Our target is an Hpt domain-containing protein from Vibrio, with the sequence: MINVIELELYEPLLDEKVLKRLIKDTDIETVELAIDSYLKESMTRLERIHLAFGNNDIDTLELELHTLGNIALTFGNKRLARIVMDTENCLRIENNLEAQKRLRALPSVAQKSFNTLIQMRCNNFI

The starting nanobody, numbered sequentially along its chain, is: QLQLQESGPGLVKPSETLSLTCTVSGGSANISNSILGWIRQPPGKGLEWIGHIDNLRSTFYEPSLENRVTISVDTSKNQFSLKLSSVTAADTAVYYCARINLENSTAHRGQGTLVTVSS

Computed backbone of the complex, before any changes:
Amino acid sequence: MINVIELELYEPLLDEKVLKRLIKDTDIETVELAIDSYLKESMTRLERIHLAFGNNDIDTLELELHTLGNIALTFGNKRLARIVMDTENCLRIENNLEAQKRLRALPSVAQKSFNTLIQMRCNNFI
Amino acid sequence: QLQLQESGPGLVKPSETLSLTCTVSGGSANISNSILGWIRQPPGKGLEWIGHIDNLRSTFYEPSLENRVTISVDTSKNQFSLKLSSVTAADTAVYYCARINLENSTAHRGQGTLVTVSS
Repeated sequence: MINVIELELYEPLLDEKVLKRLIKDTDIETVELAIDSYLKESMTRLERIHLAFGNNDIDTLELELHTLGNIALTFGNKRLARIVMDTENCLRIENNLEAQKRLRALPSVAQKSFNTLIQMRCNNFI
Repeated sequence: QLQLQESGPGLVKPSETLSLTCTVSGGSANISNSILGWIRQPPGKGLEWIGHIDNLRSTFYEPSLENRVTISVDTSKNQFSLKLSSVTAADTAVYYCARINLENSTAHRGQGTLVTVSS
């Protein structure tokens, strides 16, 4: 178990208030499309993060983590946002041990986070 | 107040390129840290995602459109654009631009512009 990320576990997987604000600012059909695009883009970005880590491409890794953190916040995936932002900070201060621990946990946190958005659509918040 | 406005020709001939520009104006108009996208609604159908470009300039396109679509950004003009090549009548739709502002986690969509593909 990768449990050195205890502070990240205090963040919810999904903050529904964020999604309700997006719906209010646009409409529900637009937000459903935006969620689909976010999920597809984030899966592709996670693959790029994995490759950048394996190639020791720290500049790309920091940029991709930064972007993922910002867009995850926008869609209410606060735990995912927290772990990628903490990973980005670990890389910035050259704490590679803590960065590596978080990068290994990232796929699981991401999948759980994305599943909350999928489940919310199935539960007719539309 | 922030506004997104689509502009471009409303009539495009088959086989030509549909070209639209979205201009972002008002407060928070600087689009450099944004996700910028295009969606459309064909007559009698629901909204369809076309694609978007992220703040790192990576593009993500609907697979069925991927070979025909280009999204680009001009941050100096607070504009971004859609080009869709080789259009047919199936591309007739209301086209909307959309923005997610990554600075403050807000979203906005334009009011839409009808593009008709017809001889």

Every structure and outcome here comes from computational prediction rather than measurement.

The first step makes I35->R, F60->L and S105->G in the starting nanobody, our initial reference. On the target, I71 lies against the binder's I35, E41 against its F60, and T74 hydrogen-bonds to its S105. Predicted affinity declines steeply. The variant cannot be placed reliably, so no single mutation can be blamed.

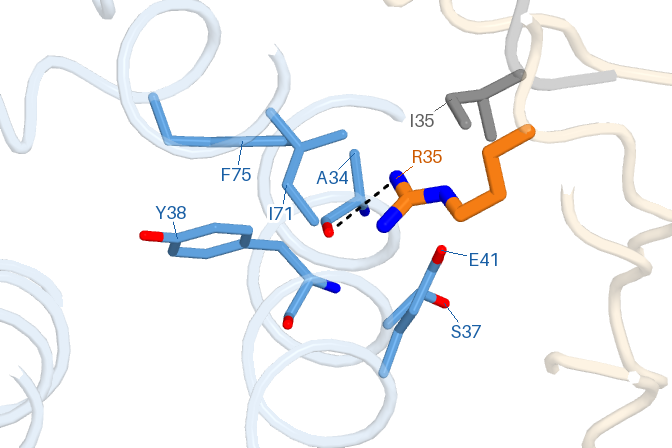
I35->R, with the old side chain gray, the new one orange, and target residues including E41, I71 and F75 blue. Each close-up shows one of several predicted models, with close polar atoms joined by dashes; the description keeps to bonds found in a majority of the models.

Next comes L56->D in CDR2, where the leucine rests on target L63 and T67. Of the two designs, the variant is predicted to bind far better, and it becomes the reference. The aspartate forms a salt bridge with target R45 and a hydrogen bond with T67, suggesting that this spot suits a charged, polar partner.

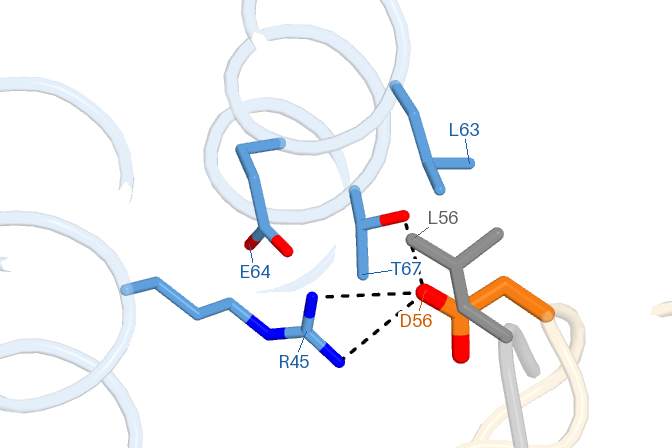
L56->D beside target R45, L63 and T67.

In CDR3, we try N104->D, T106->V and A107->M. The first two residues graze target R21 and D25 respectively, and the alanine's backbone hydrogen-bonds to that same D25. The variant's computed affinity is far lower. Without a dependable pose, the contacts offer no explanation.

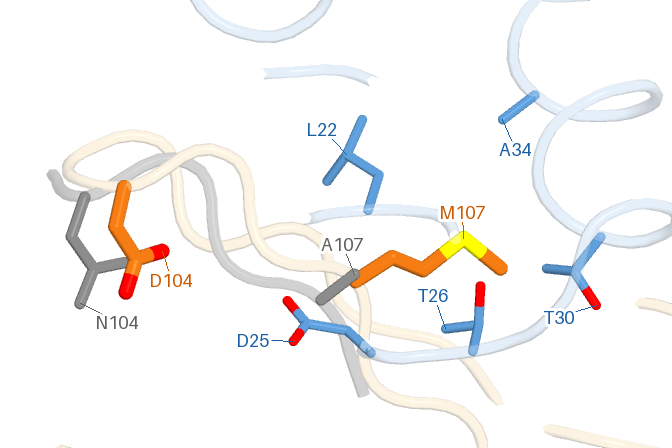
A107->M and N104->D, overlaid on the reference pose near target L22, D25 and T30.

The next step combines S58->E, S105->D and A107->Y. Binder S58 brushes target R45 and R48, binder S105 skims a patch including target D25 and T74, and the alanine has its backbone bond. The set appears highly detrimental to predicted binding. No reliable pose emerges, though an acid near target D25 or a bulky tyrosine could be hard to accommodate.

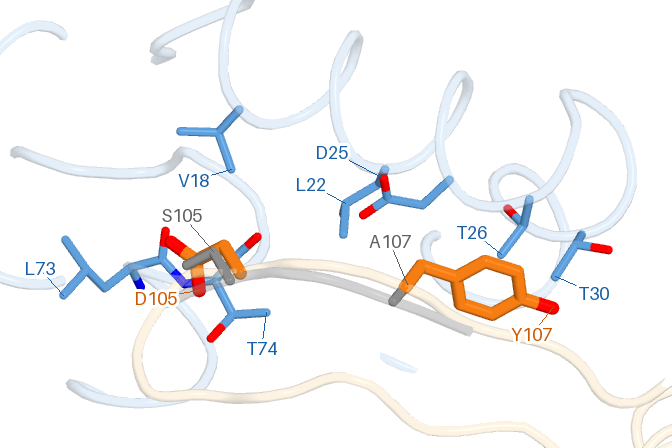
A107->Y and S105->D, overlaid on the reference pose near target L22, D25 and T74.

Now consider S58->A, N104->P and T106->P, at residues that lightly touch target R45 and R48, R21, and D25 respectively. Placed in the reference, they seem unfavorable to modeled binding. The new residues make little contact, and despite some gains elsewhere, binder D54 loses its salt bridge to target R45, while binder L47 and H52 lose hydrogen bonds. Perhaps the prolines stiffen CDR3 and shift the fit.

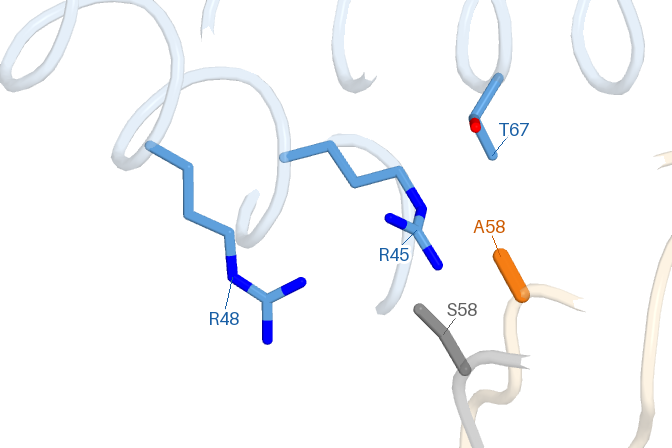
S58->A beside target R45, R48 and T67.

We turn to D54->N and L102->M. The aspartate pairs with target R45 but sits near the like-charged E41, and the leucine only grazes target N70 and T74. Modeled together, the mutations appear to enhance binding, and both enter the reference. The asparagine hydrogen-bonds to target E41, and the methionine settles against target N70 and I71. Relief of repulsion and closer packing may each contribute.

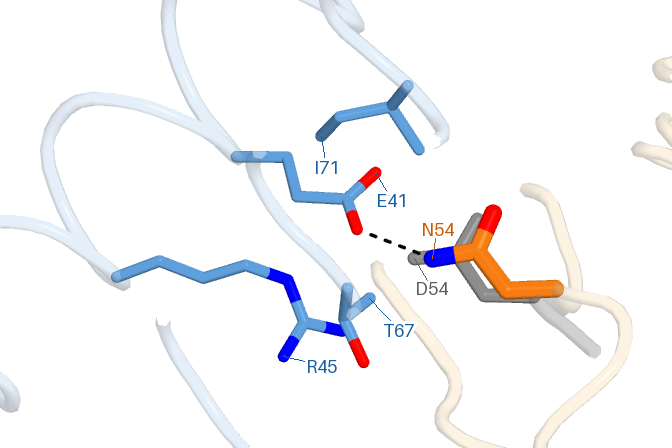
D54->N among target E41, R45, T67 and I71.

With N54->P, we replace that new hydrogen-bond partner of target E41. Predicted affinity declines from the reference. Proline touches the glutamate but cannot donate a hydrogen bond, and binder D56 loses its bond to target T67. These losses probably outweigh a new salt bridge from binder E62 to target K40.

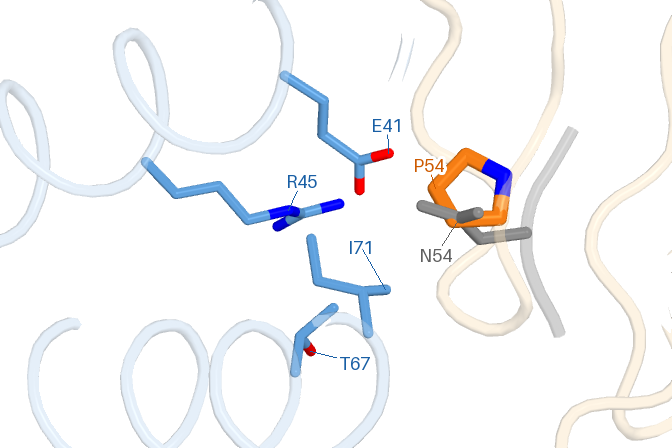
N54->P beside target E41 and R45.

Then come S58->W and M102->R. The serine now hydrogen-bonds to target R45, while the methionine lies across target N70 and I71. Between reference and variant, the reference is the better predicted binder by far. Tryptophan leans on target R48 in place of the hydrogen bond, and arginine keeps target N70 but gives up the nonpolar I71. Either loss could matter.

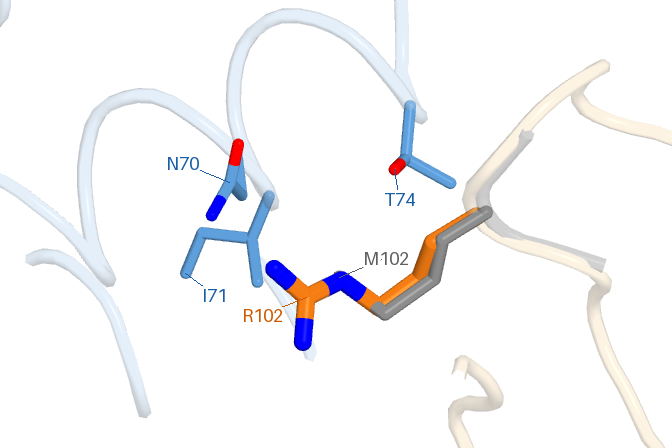
M102->R facing target N70, I71 and T74.

Back in CDR3, we make N104->Q, A107->K and H108->T. The first two residues bond through their backbones to target R21 and D25 respectively, and the histidine just reaches target T26. This variant's expected affinity is much lower. Its placement is too uncertain to tell us why.

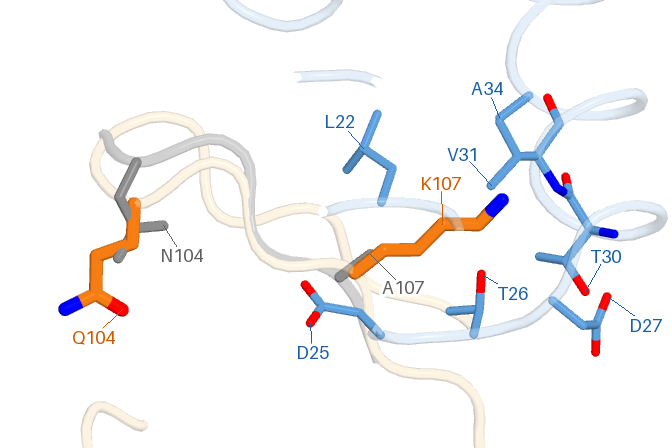
A107->K and N104->Q, overlaid on the reference pose near target L22, D25 and V31.

The following step pairs N54->D with N104->D, at residues that hydrogen-bond to target E41 and, through the backbone, to target R21. The pair appears inconsequential for predicted binding, and the reference stays. Binder D54 regains both its salt bridge to target R45 and its uneasy closeness to E41, while binder D104 has no lasting contact. This hints that the methionine mattered in the earlier gain, although no variant isolates it.

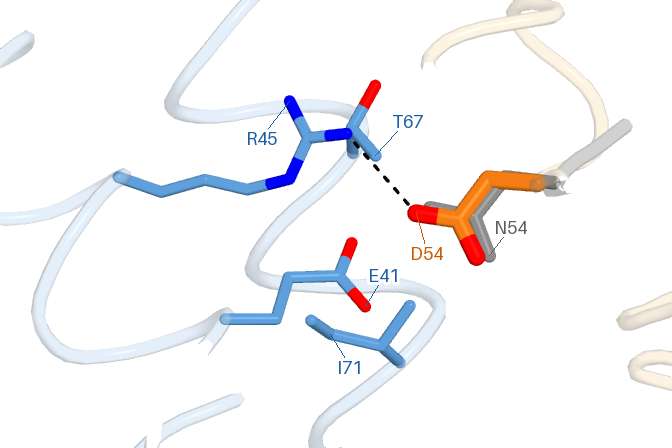
N54->D beside target E41 and R45.

Take I35->N with S105->W. The isoleucine lightly touches target I71, T74 and F75, and the serine hydrogen-bonds to the backbone of target T74. In the reference, these mutations seem very unfavorable to computed binding. Asparagine finds no stable partner, tryptophan merely rests on the threonine, and binder D56 and S58 lose hydrogen bonds. Polarity near a hydrophobic patch and added bulk are both plausible causes.

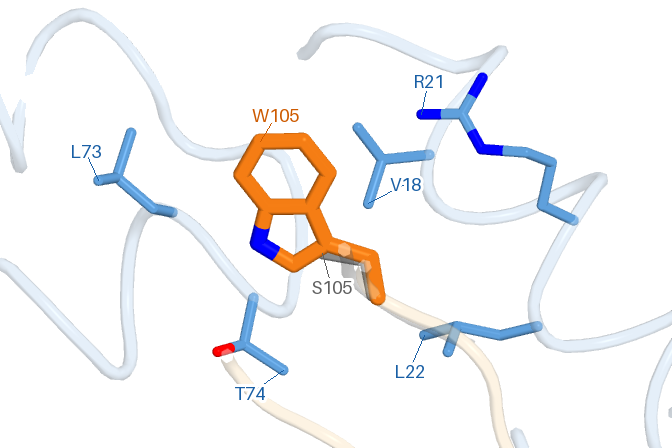
S105->W near target L22, L73 and T74.

H52->Y changes a CDR2 histidine that hydrogen-bonds to target S37 and E41. As modeled, it appears to impair binding. Tyrosine still bonds to both, reaching the serine's backbone, but binder F60 comes away from target T44 and R45. The larger ring may disturb its neighbor's packing.

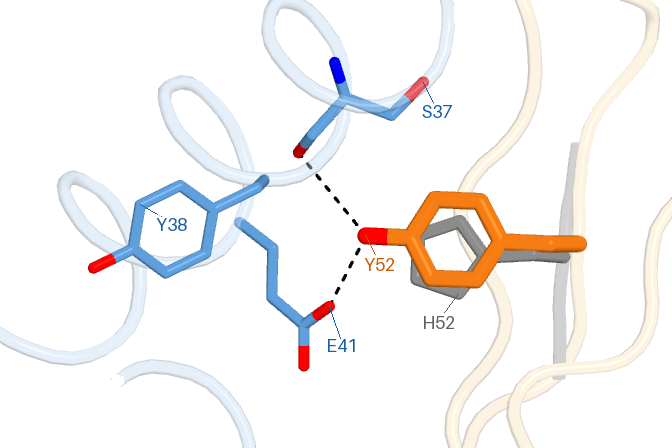
H52->Y against target S37, Y38 and E41.

T106->S trims a residue in loose contact with target R21, L22 and D25. Predicted affinity shows no real departure from the reference, which we keep. Serine is similarly peripheral, so the threonine's methyl group probably contributes little.

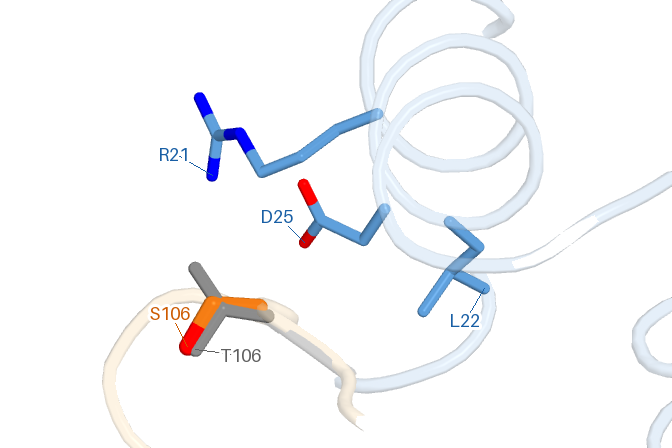
T106->S near target R21, L22 and D25.

D56->T replaces the aspartate that hydrogen-bonds to target T67. Of the two designs, the reference is expected to bind better. Threonine only brushes target H66, T67 and N70. With leucine also poorer here, the carboxylate's charge and bonding geometry seem to count for more than polarity alone.

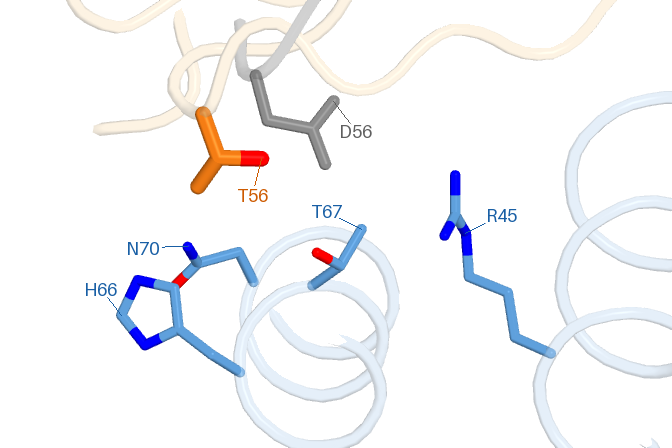
D56->T among target R45, H66, T67 and N70.

Now we combine T59->D, T106->V and A107->M. Binder T59 has no consistent contact, T106 grazes target D25, and the alanine's backbone bonds to that same aspartate. The variant's predicted affinity is higher, making it the reference. The backbone of binder D59 bonds to target R45, valine lies against target D25, and methionine spreads over target L22, T26, T30, V31 and A34.

Filling that largely nonpolar patch is an attractive explanation. Yet the same valine and methionine fared very poorly alongside N104->D in an earlier reference, so context seems to matter, and credit belongs to the whole set.

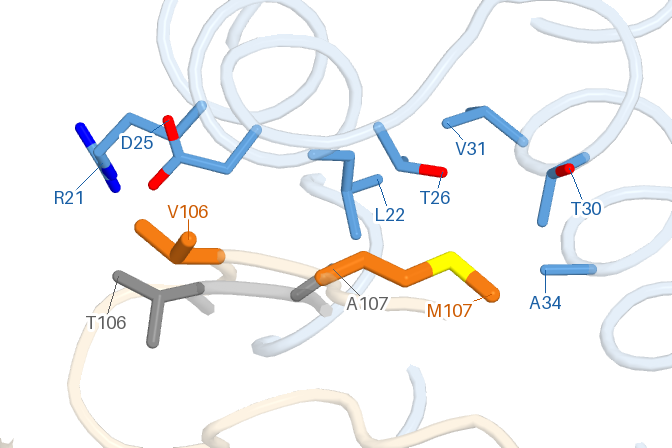
A107->M and T106->V with target L22, D25, T26, T30, V31 and A34.

V106->L and H108->Y alter two residues resting on target D25, the histidine also hydrogen-bonding to it. They appear to make little difference to modeled binding and are not carried forward. Tyrosine reproduces the histidine's contacts, while leucine moves to target R21 and K24, apparently an even exchange.

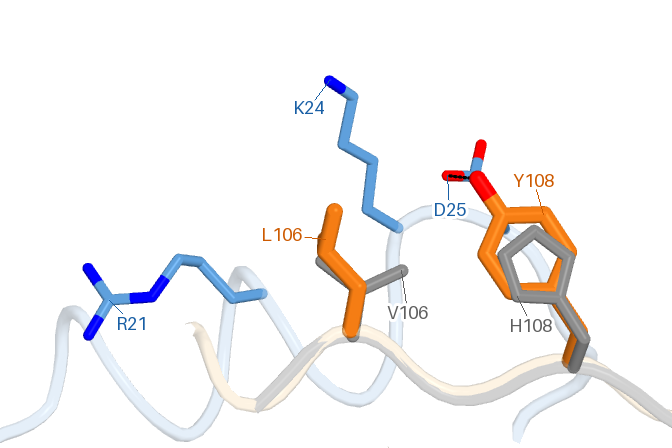
V106->L and H108->Y near target R21, K24 and D25.

In CDR2, we try D56->E, D59->S and F60->R. The first aspartate engages target H66 and T67, the second bonds through its backbone to target R45, and the phenylalanine covers target K40 and E41. Introduced together, they seem strongly unfavorable to predicted binding. There is no trustworthy pose, but an arginine near target K40 and R45 could meet repulsion.

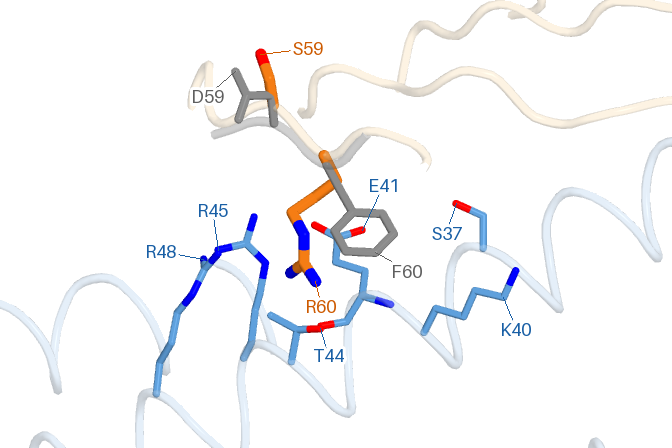
F60->R and D59->S, overlaid on the reference pose near target K40, E41 and R45.

M102->L and M107->S replace one methionine lying on target N70 and I71 and another covering the patch around target L22 and V31. In the model, this appears to impair binding severely. Leucine shifts to target T74, serine offers only a backbone bond to target D25, and binder I100 leaves target L22. Lost hydrophobic packing is the likely cause, though we cannot divide it between the mutations.

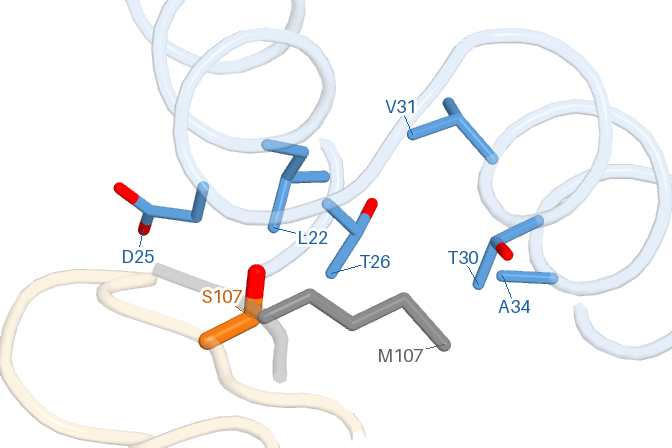
M107->S near target L22, D25, V31 and A34.

The best design overall carries D54->N, L56->D, T59->D, L102->M, T106->V and A107->M. Its interface is modeled with confidence, and it is predicted to bind far better than the start.

Its sequence is: QLQLQESGPGLVKPSETLSLTCTVSGGSANISNSILGWIRQPPGKGLEWIGHINNDRSDFYEPSLENRVTISVDTSKNQFSLKLSSVTAADTAVYYCARINMENSVMHRGQGTLVTVSS

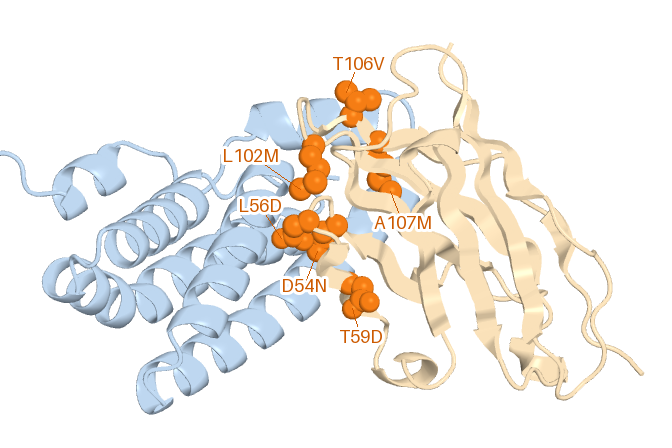
The final complex, with the target pale blue, the binder pale orange, and side chains that differ from the start as orange spheres.

So what does this target want? The predictions favor a polar CDR2 facing target E41, R45 and T67. Aspartate at binder position 56 has the clearest support, accompanied by histidine at 52, serine at 58, and asparagine or possibly aspartate at 54. Alongside them, binder D59 supplies a backbone bond and F60 an aromatic surface.

In CDR3, they favor flexible, nonpolar side chains: methionine at 102 against target I71 and, in a suitable context, methionine at 107 against target L22 and V31. Binder I100 adds packing and the small S105 adds hydrogen bonds, while 106 and 108 tolerate some variation. The framework's L47, W49, E62 and R109 also carry the interface, though none is varied here.

The predictions argue against proline at binder position 54, tyrosine at 52, and leucine or threonine at 56. Less directly, since these come in combinations, they discourage polar replacements at 35, arginine at 60 or 102, bulk or charge at 58 and 105, and prolines at 104 and 106.